# Designing a minibinder against a Nocardioidaceae polyketide cyclase

The target is a polyketide cyclase from Nocardioidaceae.

Target sequence: MPSITRTFATTASPEAAHAYLADFRNAAEWDPGTVTCERTGGDGGVGTTYRNVSSFLGRTVELTYEATQVDAPRHVHLHGTGPSFEGDDIFEVAPATGGSRVVYTARMEFSGLSRLAAPLVQAYLPLLASKTIDQLRACLDRQAG

Starting binder sequence: QESEKEVEEIAEAMVRAVEEEGLSPEEAEERMRGAREGGLMSDRLLRAFLKRLARRNPKYRSVLESFERD

Structure prediction before any mutation:
């Protein structure tokens, strides 16, 4: 199962960072691969659902995300499902000098024949993560008061 | 057009993974056919990857040719 974890600092308070991350519509701003992300049900708490259109490995895919954990200000967990994989976006937020420390974990599990490509996807993940983290950090820093 | 640079970056990363794992041509072909038939990768990315792989090491040329026989 391909996965990657990154830790970074932001000037946003834990509450501001968590609120921004918990609204997964914001993925269209912070995730370079997300084209659109619309809320389809719920109010932002656990059970909230989203329709996400993303670009990944040269394909545009539609994903369904569900918020499975929203524990302000410390945790957000989004579980995504698509035609050939499922995945998780997990954010842990803690106070730190000057704002917050964020731990972002992205996990993917491929289904069917796509599983054969998982090791090659794992090799690509560091490149993708570097770009995503830079953009995510910039978005979070704009949430600082 | 805007994705051409991204496609080449992804292809390069995947070629390095094949080289680092030391995959045989048969193993590389199996993985790429799984990715194609599973709908994970675009044909454009797959072709860019295979062309780059075969250029770096001729032993993978058979994999590229297998996909081009369509």
């Amino acid at each position: 199962m391909p996965s990657i974890t990154r830790t970074f600092a932001t000037t946003a308070s834990p509450e501001a960072a968590h609120a921004y991350l918990a609204d997964f519509r914001n993925a269209a701003e912070w995730d370079p691969g997300t084209v659109t992300c619309e809320r389809t049900g719920g109010d932002g708490g656990v059970g909230t659902t989203y329709r996400n259109v993303s670009s990944f490995l040269g394909r545009t895919v539609e994903l369904t995300y569900e918020a499975t954990q929203v524990d302000a200000p410390r945790h957000v967990h989004l579980h995504g499902t698509g035609p050939s994989f499922e995945g998780d976006d997990i954010f842990e937020v803690a106070p730190a000098t000057g704002g917050s420390r964020v731990v972002y974990t992205a996990r993917m599990e491929f289904s069917g024949l796509s599983r054969l490509a998982a090791p090659l996807v794992q090799a690509y993940l560091p490149l993708l993560a570097s770009k995503t983290i830079d953009q995510l950090r910039a978005c979070l820093d704009r949430q600082a008061g | 057009q805007e994705s051409e640079k991204e496609v080449e970056e992804i292809a390069e990363a995947m070629v390095r993974a094949v080289e680092e794992e030391g995959l045989s041509p048969e193993e590389a072909e199996e993985r790429m056919r799984g990715a194609r038939e599973g709908g994970l990768m675009s044909d454009r990315l797959l072709r860019a990857f295979l062309k780059r792989l075969a250029r770096r090491n001729p032993k993978y040329r058979s994999v590229l040719e297998s996909f081009e026989r369509d």

All structures and binding effects described here are computed, and none has been measured.

## Helix 1 and the far end of helix 2

What does Ile10Ala + Gly34Ala + Ser42Gln do to the starting binder? These positions lie in helix 1, helix 2 and a loop, respectively, and their contacts are unknown because the starting design cannot be placed reliably on the target.

The variant ranks worse, so the starting design remains the baseline, the design against which the next trial is judged. Its placement is also uncertain, and no single mutation can be blamed.

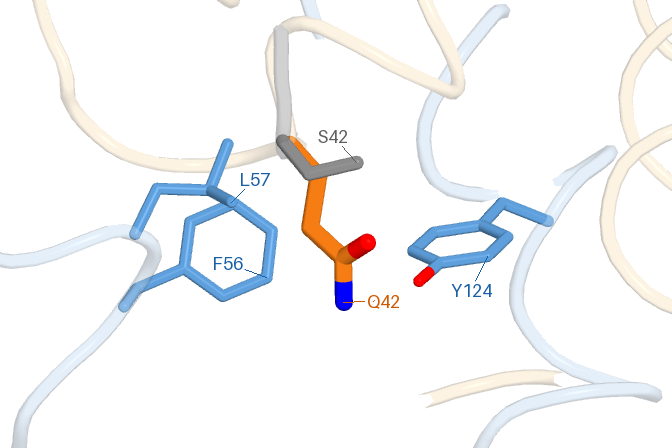
Ser42Gln near target Phe56, Leu57 and Tyr124, with the old binder laid onto the new pose; close-ups show the old side chain gray, the new one orange and target residues blue. These views use one predicted model apiece and draw its polar contacts as dashes; some don't hold up in repeat predictions, and the text doesn't count them.

How does Glu9Ile fare, exchanging an acidic side chain of unknown contacts in helix 1 for a hydrophobic one?

It ranks about level with the baseline and is not kept. There is still no dependable model of the complex to interpret.

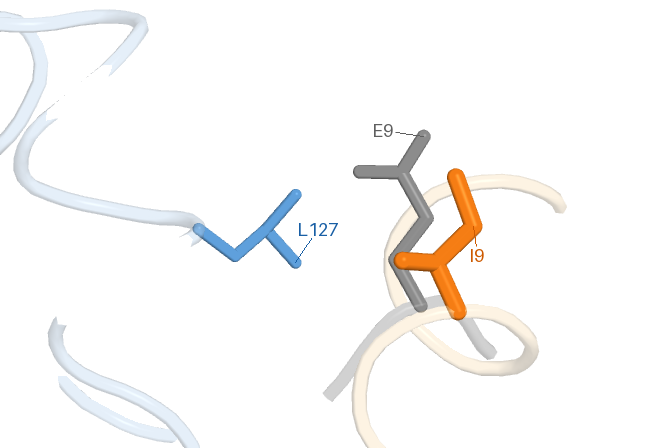
Glu9Ile beside target Leu127.

What follows from Gly38Ala, which adds a methyl group to helix 2 at a position with no established partners?

The design scores below the baseline. Its position remains unresolved, so contacts offer no explanation, though glycine may allow a backbone shape or close approach that alanine hinders.

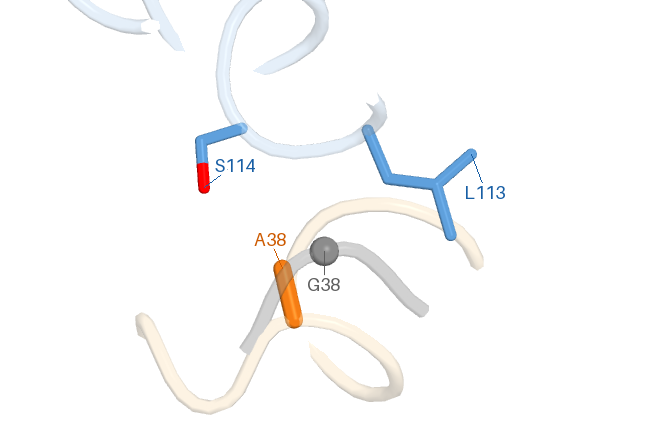
Gly38Ala with target Leu113 and Ser114.

Does Met14Phe, replacing a flexible helix 1 side chain of uncertain contacts with an aromatic ring, change the prediction?

Yes, the modelled interaction gets stronger, and this variant becomes the baseline. The binder now has a well-defined position, with its Phe14 against target Leu57 and Leu120. A broad, rigid ring probably fills the space by these leucines better than methionine does.

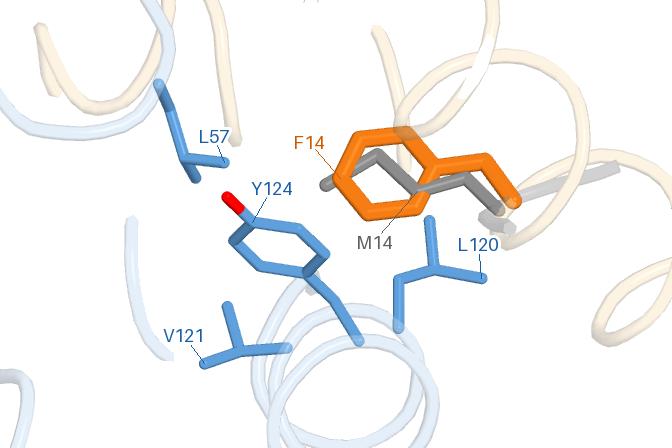
Met14Phe among target Leu57, Leu120, Val121 and Tyr124.

Binder Ile10, in helix 1, now rests against target Leu57 and Tyr124. What happens when Ile10Ala alone shortens it?

The mutation is predicted to be harmless, but brings no clear gain and is not adopted here. Ala10 keeps target Tyr124 and loses Leu57, while binder Leu40 picks up target Ser114. Isoleucine's extra bulk appears dispensable.

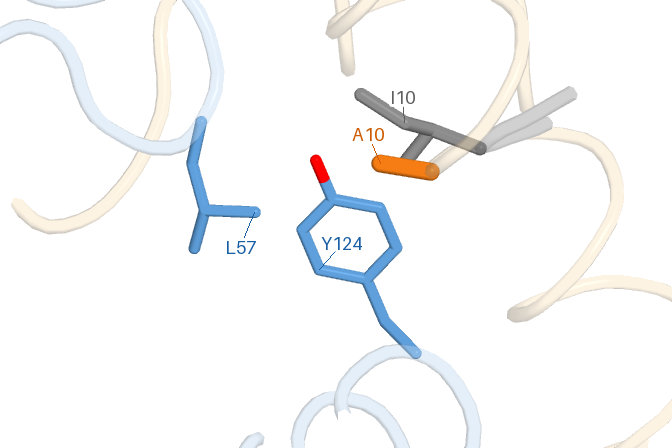
Ile10Ala next to target Leu57 and Tyr124.

## Helix 2 and the binder's loops

In helix 2, binder Ala35 grazes target Leu113 and Ala117, and binder Glu37 just reaches the same leucine. The binder's loop residue Leu40 nestles against target Phe56, Leu57 and Phe110. What is the effect of Ala35Thr + Glu37Ser + Leu40Asn?

The combination ranks far worse, and the binder can no longer be placed with confidence. Putting polar asparagine against a hydrophobic cluster is a plausible cause, although the trial does not separate the mutations.

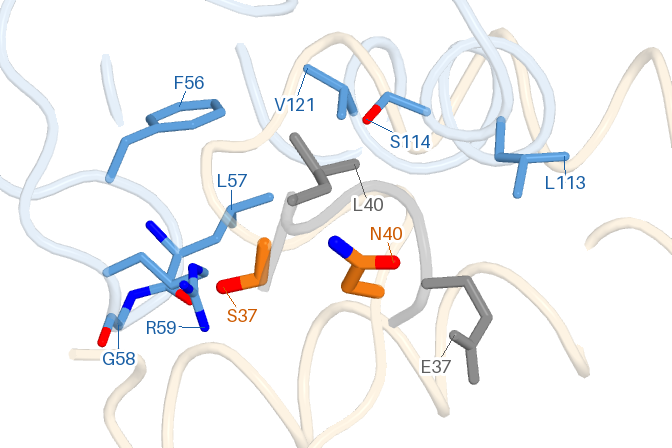
Leu40Asn + Glu37Ser, with the variant laid onto the earlier design's pose, near target Phe56, Leu57, Gly58, Arg59, Leu113, Ser114 and Val121.

Glu2, in the binder's N-terminal loop, lies against target Gly58 and hydrogen-bonds to its backbone. How does Glu2Met compare?

It scores far above the baseline and is carried forward. Met2 gives up the hydrogen bond but covers target Leu57 as well as Gly58. Binder Arg31, Met41 and Phe49 all gain contact with target Leu120, while binder Phe14 and Leu40 leave Leu57. Burying hydrophobic surface, together with this resettling, seems worth more than a hydrogen bond for which water can compete.

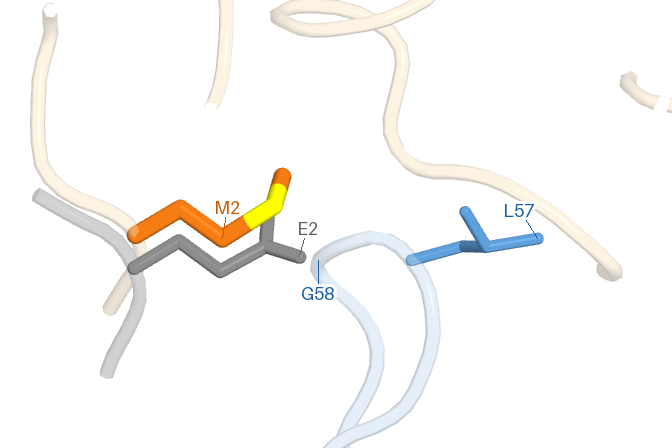
Glu2Met alongside target Leu57 and Gly58.

## The target-facing side of helix 1

With Met2 in place, binder Ile10 still contacts target Leu57 and Tyr124. What does Ile10Ala do in this setting?

This time it ranks higher and joins the baseline. Ala10 again keeps only target Tyr124, but now binder Leu40 regains target Leu57. The smaller residue may let the rearranged interface settle more closely. A mutation that is neutral in one background can thus be useful in another.

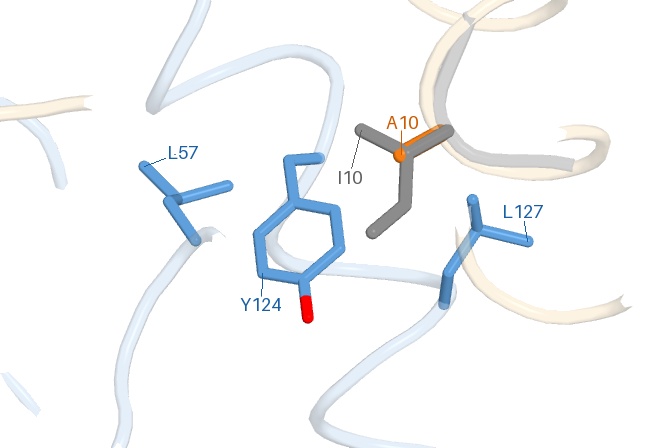
Ile10Ala with target Leu57, Tyr124 and Leu127.

Binder Phe14 sits against target Leu120. How does the design respond to Phe14Ile, which stays hydrophobic but removes the ring?

The modelled interaction gets much weaker. Ile14 still reaches target Leu120, but binder Phe49 no longer does. New contacts from binder Glu9 to target Leu127 and binder Leu40 to target Val121 do not compensate. The ring's size and shape probably support the surrounding packing in a way that hydrophobicity alone cannot.

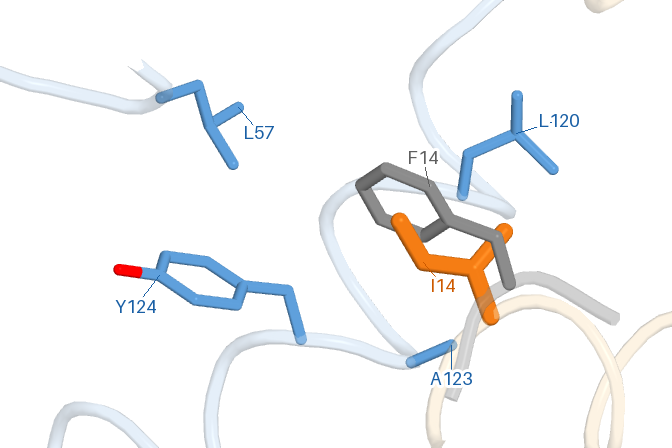
Phe14Ile amid target Leu57, Leu120, Ala123 and Tyr124.

## Helix 2 near target Leu116

Binder Glu30, in helix 2, only brushes target Leu116. Does removing its charge with Glu30Gln matter?

The ranking is essentially unchanged, and the baseline keeps glutamate. Gln30 makes the same marginal contact, suggesting that the negative charge contributes little.

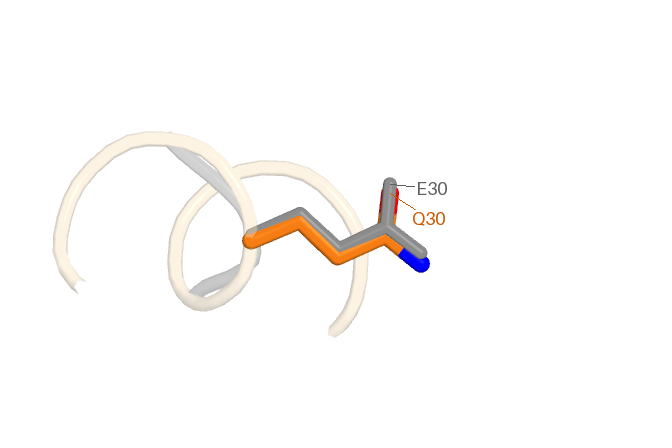
Glu30Gln, with no target residue near enough to be drawn.

What about Glu30Tyr, which puts an aromatic ring at that same light contact with target Leu116?

This variant ranks far lower. Tyr30 does press against Leu116, and binder Phe14, Met32 and Glu37 gain target Leu57, Leu120 and Leu113, respectively. However, binder Arg31 loses target Pro119 and Leu120, and binder Leu40 loses target Phe56. The bulky ring appears to gain its contact by displacing more valuable ones.

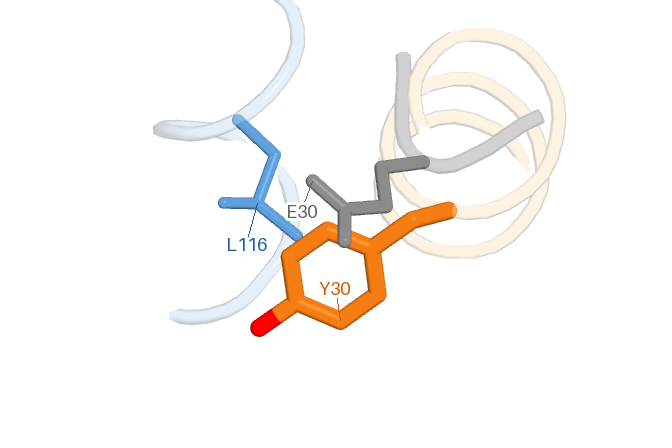
Glu30Tyr beside target Leu116.

Next along helix 2, binder Arg31 lies across target Pro119 and Leu120. What comes of Arg31Lys, which preserves the positive charge?

It is predicted to be very harmful. Lys31 turns instead to target Leu116, touching it and hydrogen-bonding to its backbone. Binder Met41 loses target Leu120, although binder Phe14 gains target Leu57. Arginine's reach and flat guanidinium group probably provide a packing surface that charge alone cannot replace.

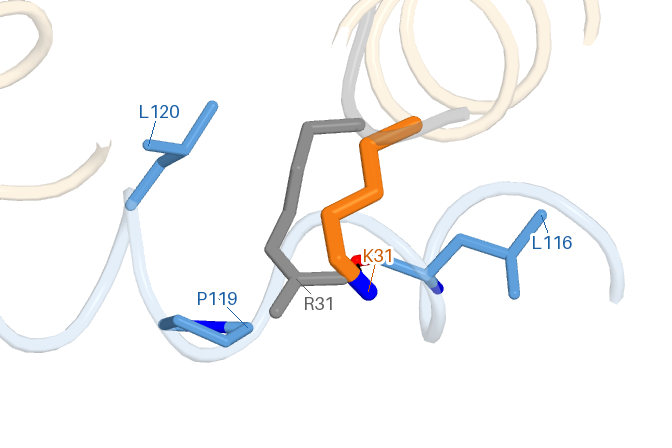
Arg31Lys with target Leu116, Pro119 and Leu120.

## Along the target's helical surface

Binder Ala13, in helix 1, is just within reach of target Ala123 and Leu127. How does the larger side chain of Ala13Val fare?

It ranks below the baseline. Val13 makes fuller contact with target Ala123 and binder Phe14 gains target Leu57, but binder Met41 again comes off target Leu120. Branched valine may nudge the helices apart, and it is also less suited to a helix than alanine.

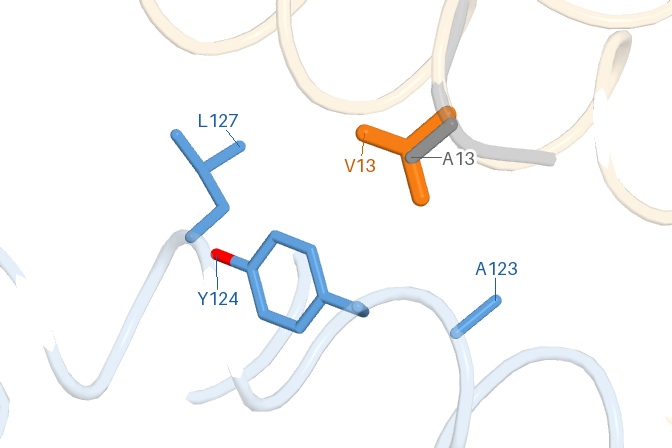
Ala13Val facing target Ala123, Tyr124 and Leu127.

What results from Ala13Ile + Glu30Arg + Leu40Glu? In the baseline, Ala13 skims target Ala123 and Leu127, Glu30 skims target Leu116, and the loop's Leu40 is seated against target Phe56, Leu57 and Phe110.

The design scores far below the baseline and has no trustworthy placement. Burying a carboxylate at position 40 would be costly, and isoleucine may crowd position 13, but the effects cannot be told apart.

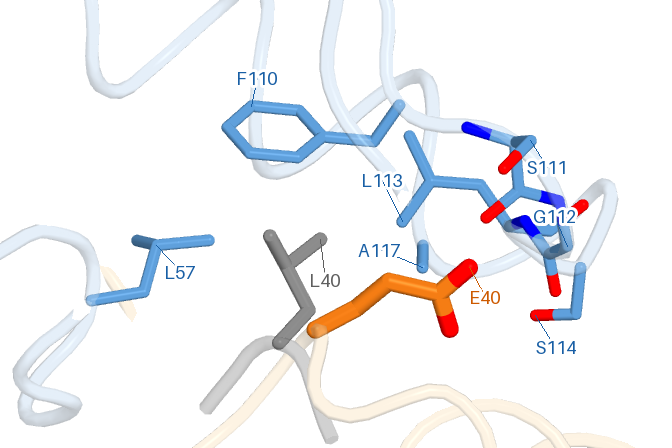
Leu40Glu near target Leu57, Phe110, Ser111, Gly112, Leu113, Ser114 and Ala117.

Binder Arg31 meets nonpolar partners in target Pro119 and Leu120. What happens when Arg31Ile makes it nonpolar too?

The modelled interaction weakens sharply. Ile31 contacts target Leu116 and Leu120 but misses Pro119, and binder Met41 loses Leu120. Lysine also gives up those Pro119 and Met41 contacts, which supports the inference that arginine's length and shape matter here.

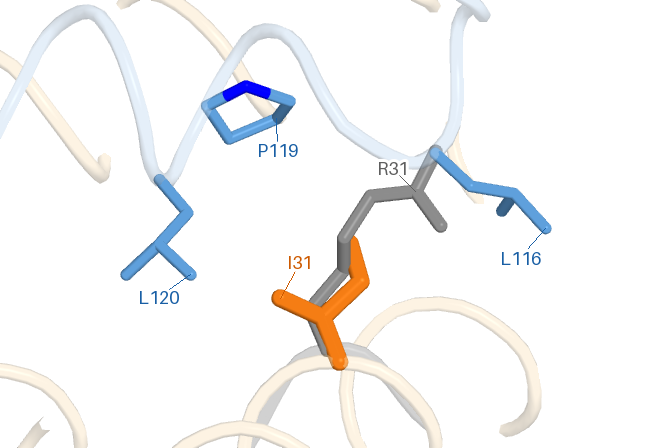
Arg31Ile with target Leu116, Pro119 and Leu120, the old binder laid onto the new pose.

Binder Glu21, in helix 1, has a glancing contact with target Pro119, while binder Leu23 in the following loop and Met32 in helix 2 have no consistent target partner. Where does Glu21Lys + Leu23Phe + Met32Glu rank?

It ranks better, and all three mutations enter the baseline. Phe23 lies against target Pro119, whereas Lys21 and Glu32 make no lasting target contact. Binder Ala13 also settles onto target Ala123, and binder Leu40 onto target Ser114. Aromatic rings pair well with proline, so Phe23 is a plausible contributor, but the charge changes could matter as well.

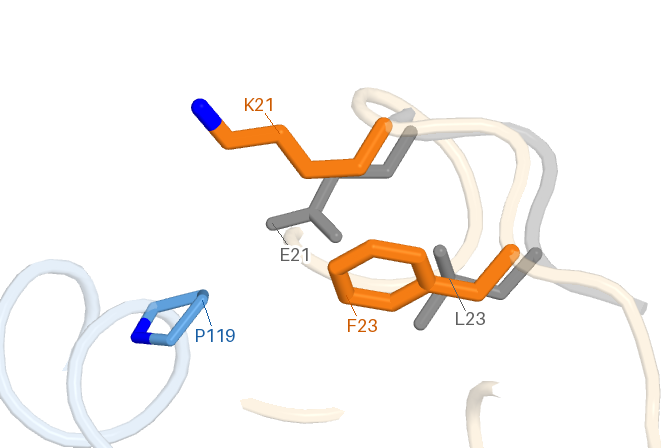
Leu23Phe + Glu21Lys near target Pro119.

Binder Ala35, in helix 2, lightly touches target Ala117. What does lengthening it through Ala35Met do?

The variant ranks much worse. Met35 reaches target Ala117 and Leu120, and binder Phe14 gains target Tyr124. Meanwhile binder Ala13 loses target Ala123, binder Arg31 loses target Leu120, and the hydrogen bond from the binder's Gly38 backbone to target Ser114 disappears. Methionine probably acts as a wedge where only a small residue fits.

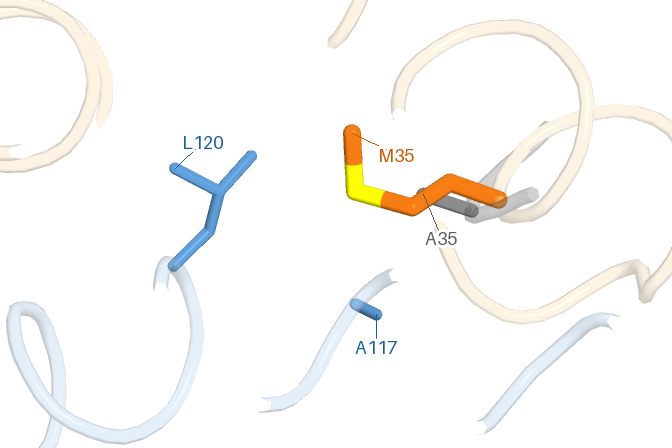
Ala35Met beside target Ala117 and Leu120.

## The N-terminal part of helix 1

Binder Glu4, early in helix 1, has no persistent contact with the target. Does Glu4Pro make a difference?

It is predicted to be strongly harmful and is not kept. Pro4 has no regular target partner either, so contacts do not explain the result. Proline restricts the backbone and might redirect the nearby segment carrying binder Met2.

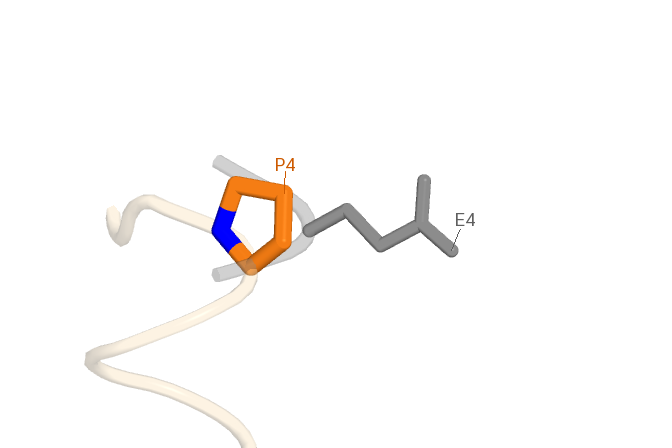
Glu4Pro, with no target residue close enough to show.

## The whole interface

The best design overall carries Glu2Met + Ile10Ala + Met14Phe + Glu21Lys + Leu23Phe + Met32Glu. It ranks far above the start, and its interface is predicted with confidence.

Final binder sequence: QMSEKEVEEAAEAFVRAVEEKGFSPEEAEERERGAREGGLMSDRLLRAFLKRLARRNPKYRSVLESFERD

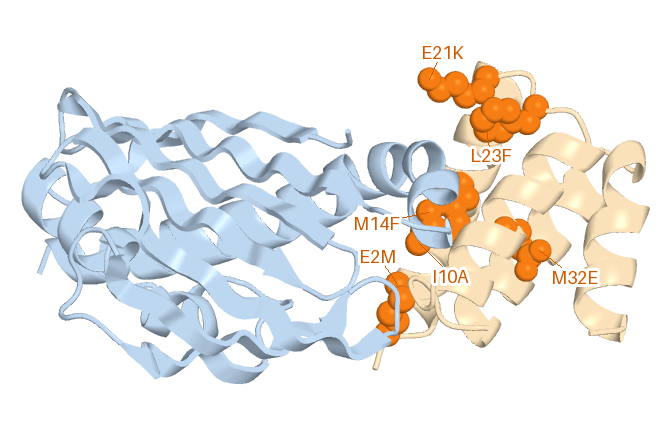
The final complex, with the target pale blue, the binder pale orange and side chains that differ from the start as orange spheres.

The predictions favor hydrophobic coverage of target Leu57 and Leu120. Binder Met2, Met41 and Leu45 gather at Leu57, while binder Phe14, Arg31, Met41 and Phe49 surround Leu120. Among the residues tried, the preferred ones are methionine at binder position 2, aromatic phenylalanine at 14 and arginine at 31. Binder Leu40 covers target Phe56 and Phe110, and binder Phe23 meets target Pro119, though both positions are tested only in combinations.

Small residues are favored at binder positions 10, 13 and 35, where alanine serves, and at 38, where glycine outranks alanine in the starting design. Polar contacts border the hydrophobic center. Binder Glu6 forms a salt bridge with target Lys131, and binder Gln1 hydrogen-bonds to target Thr60. The backbones of binder Gly38, Gly39 and Ser42 bond to target Ser114, Arg59 and the Leu57 backbone, respectively.

The predictions argue against extra bulk at binder positions 13 and 35, tyrosine at 30, isoleucine at 14, lysine or isoleucine at 31, proline at 4 and, less certainly, polar or charged residues at 40. Overall, they favor side chains that add contact while preserving the packing around target Leu120.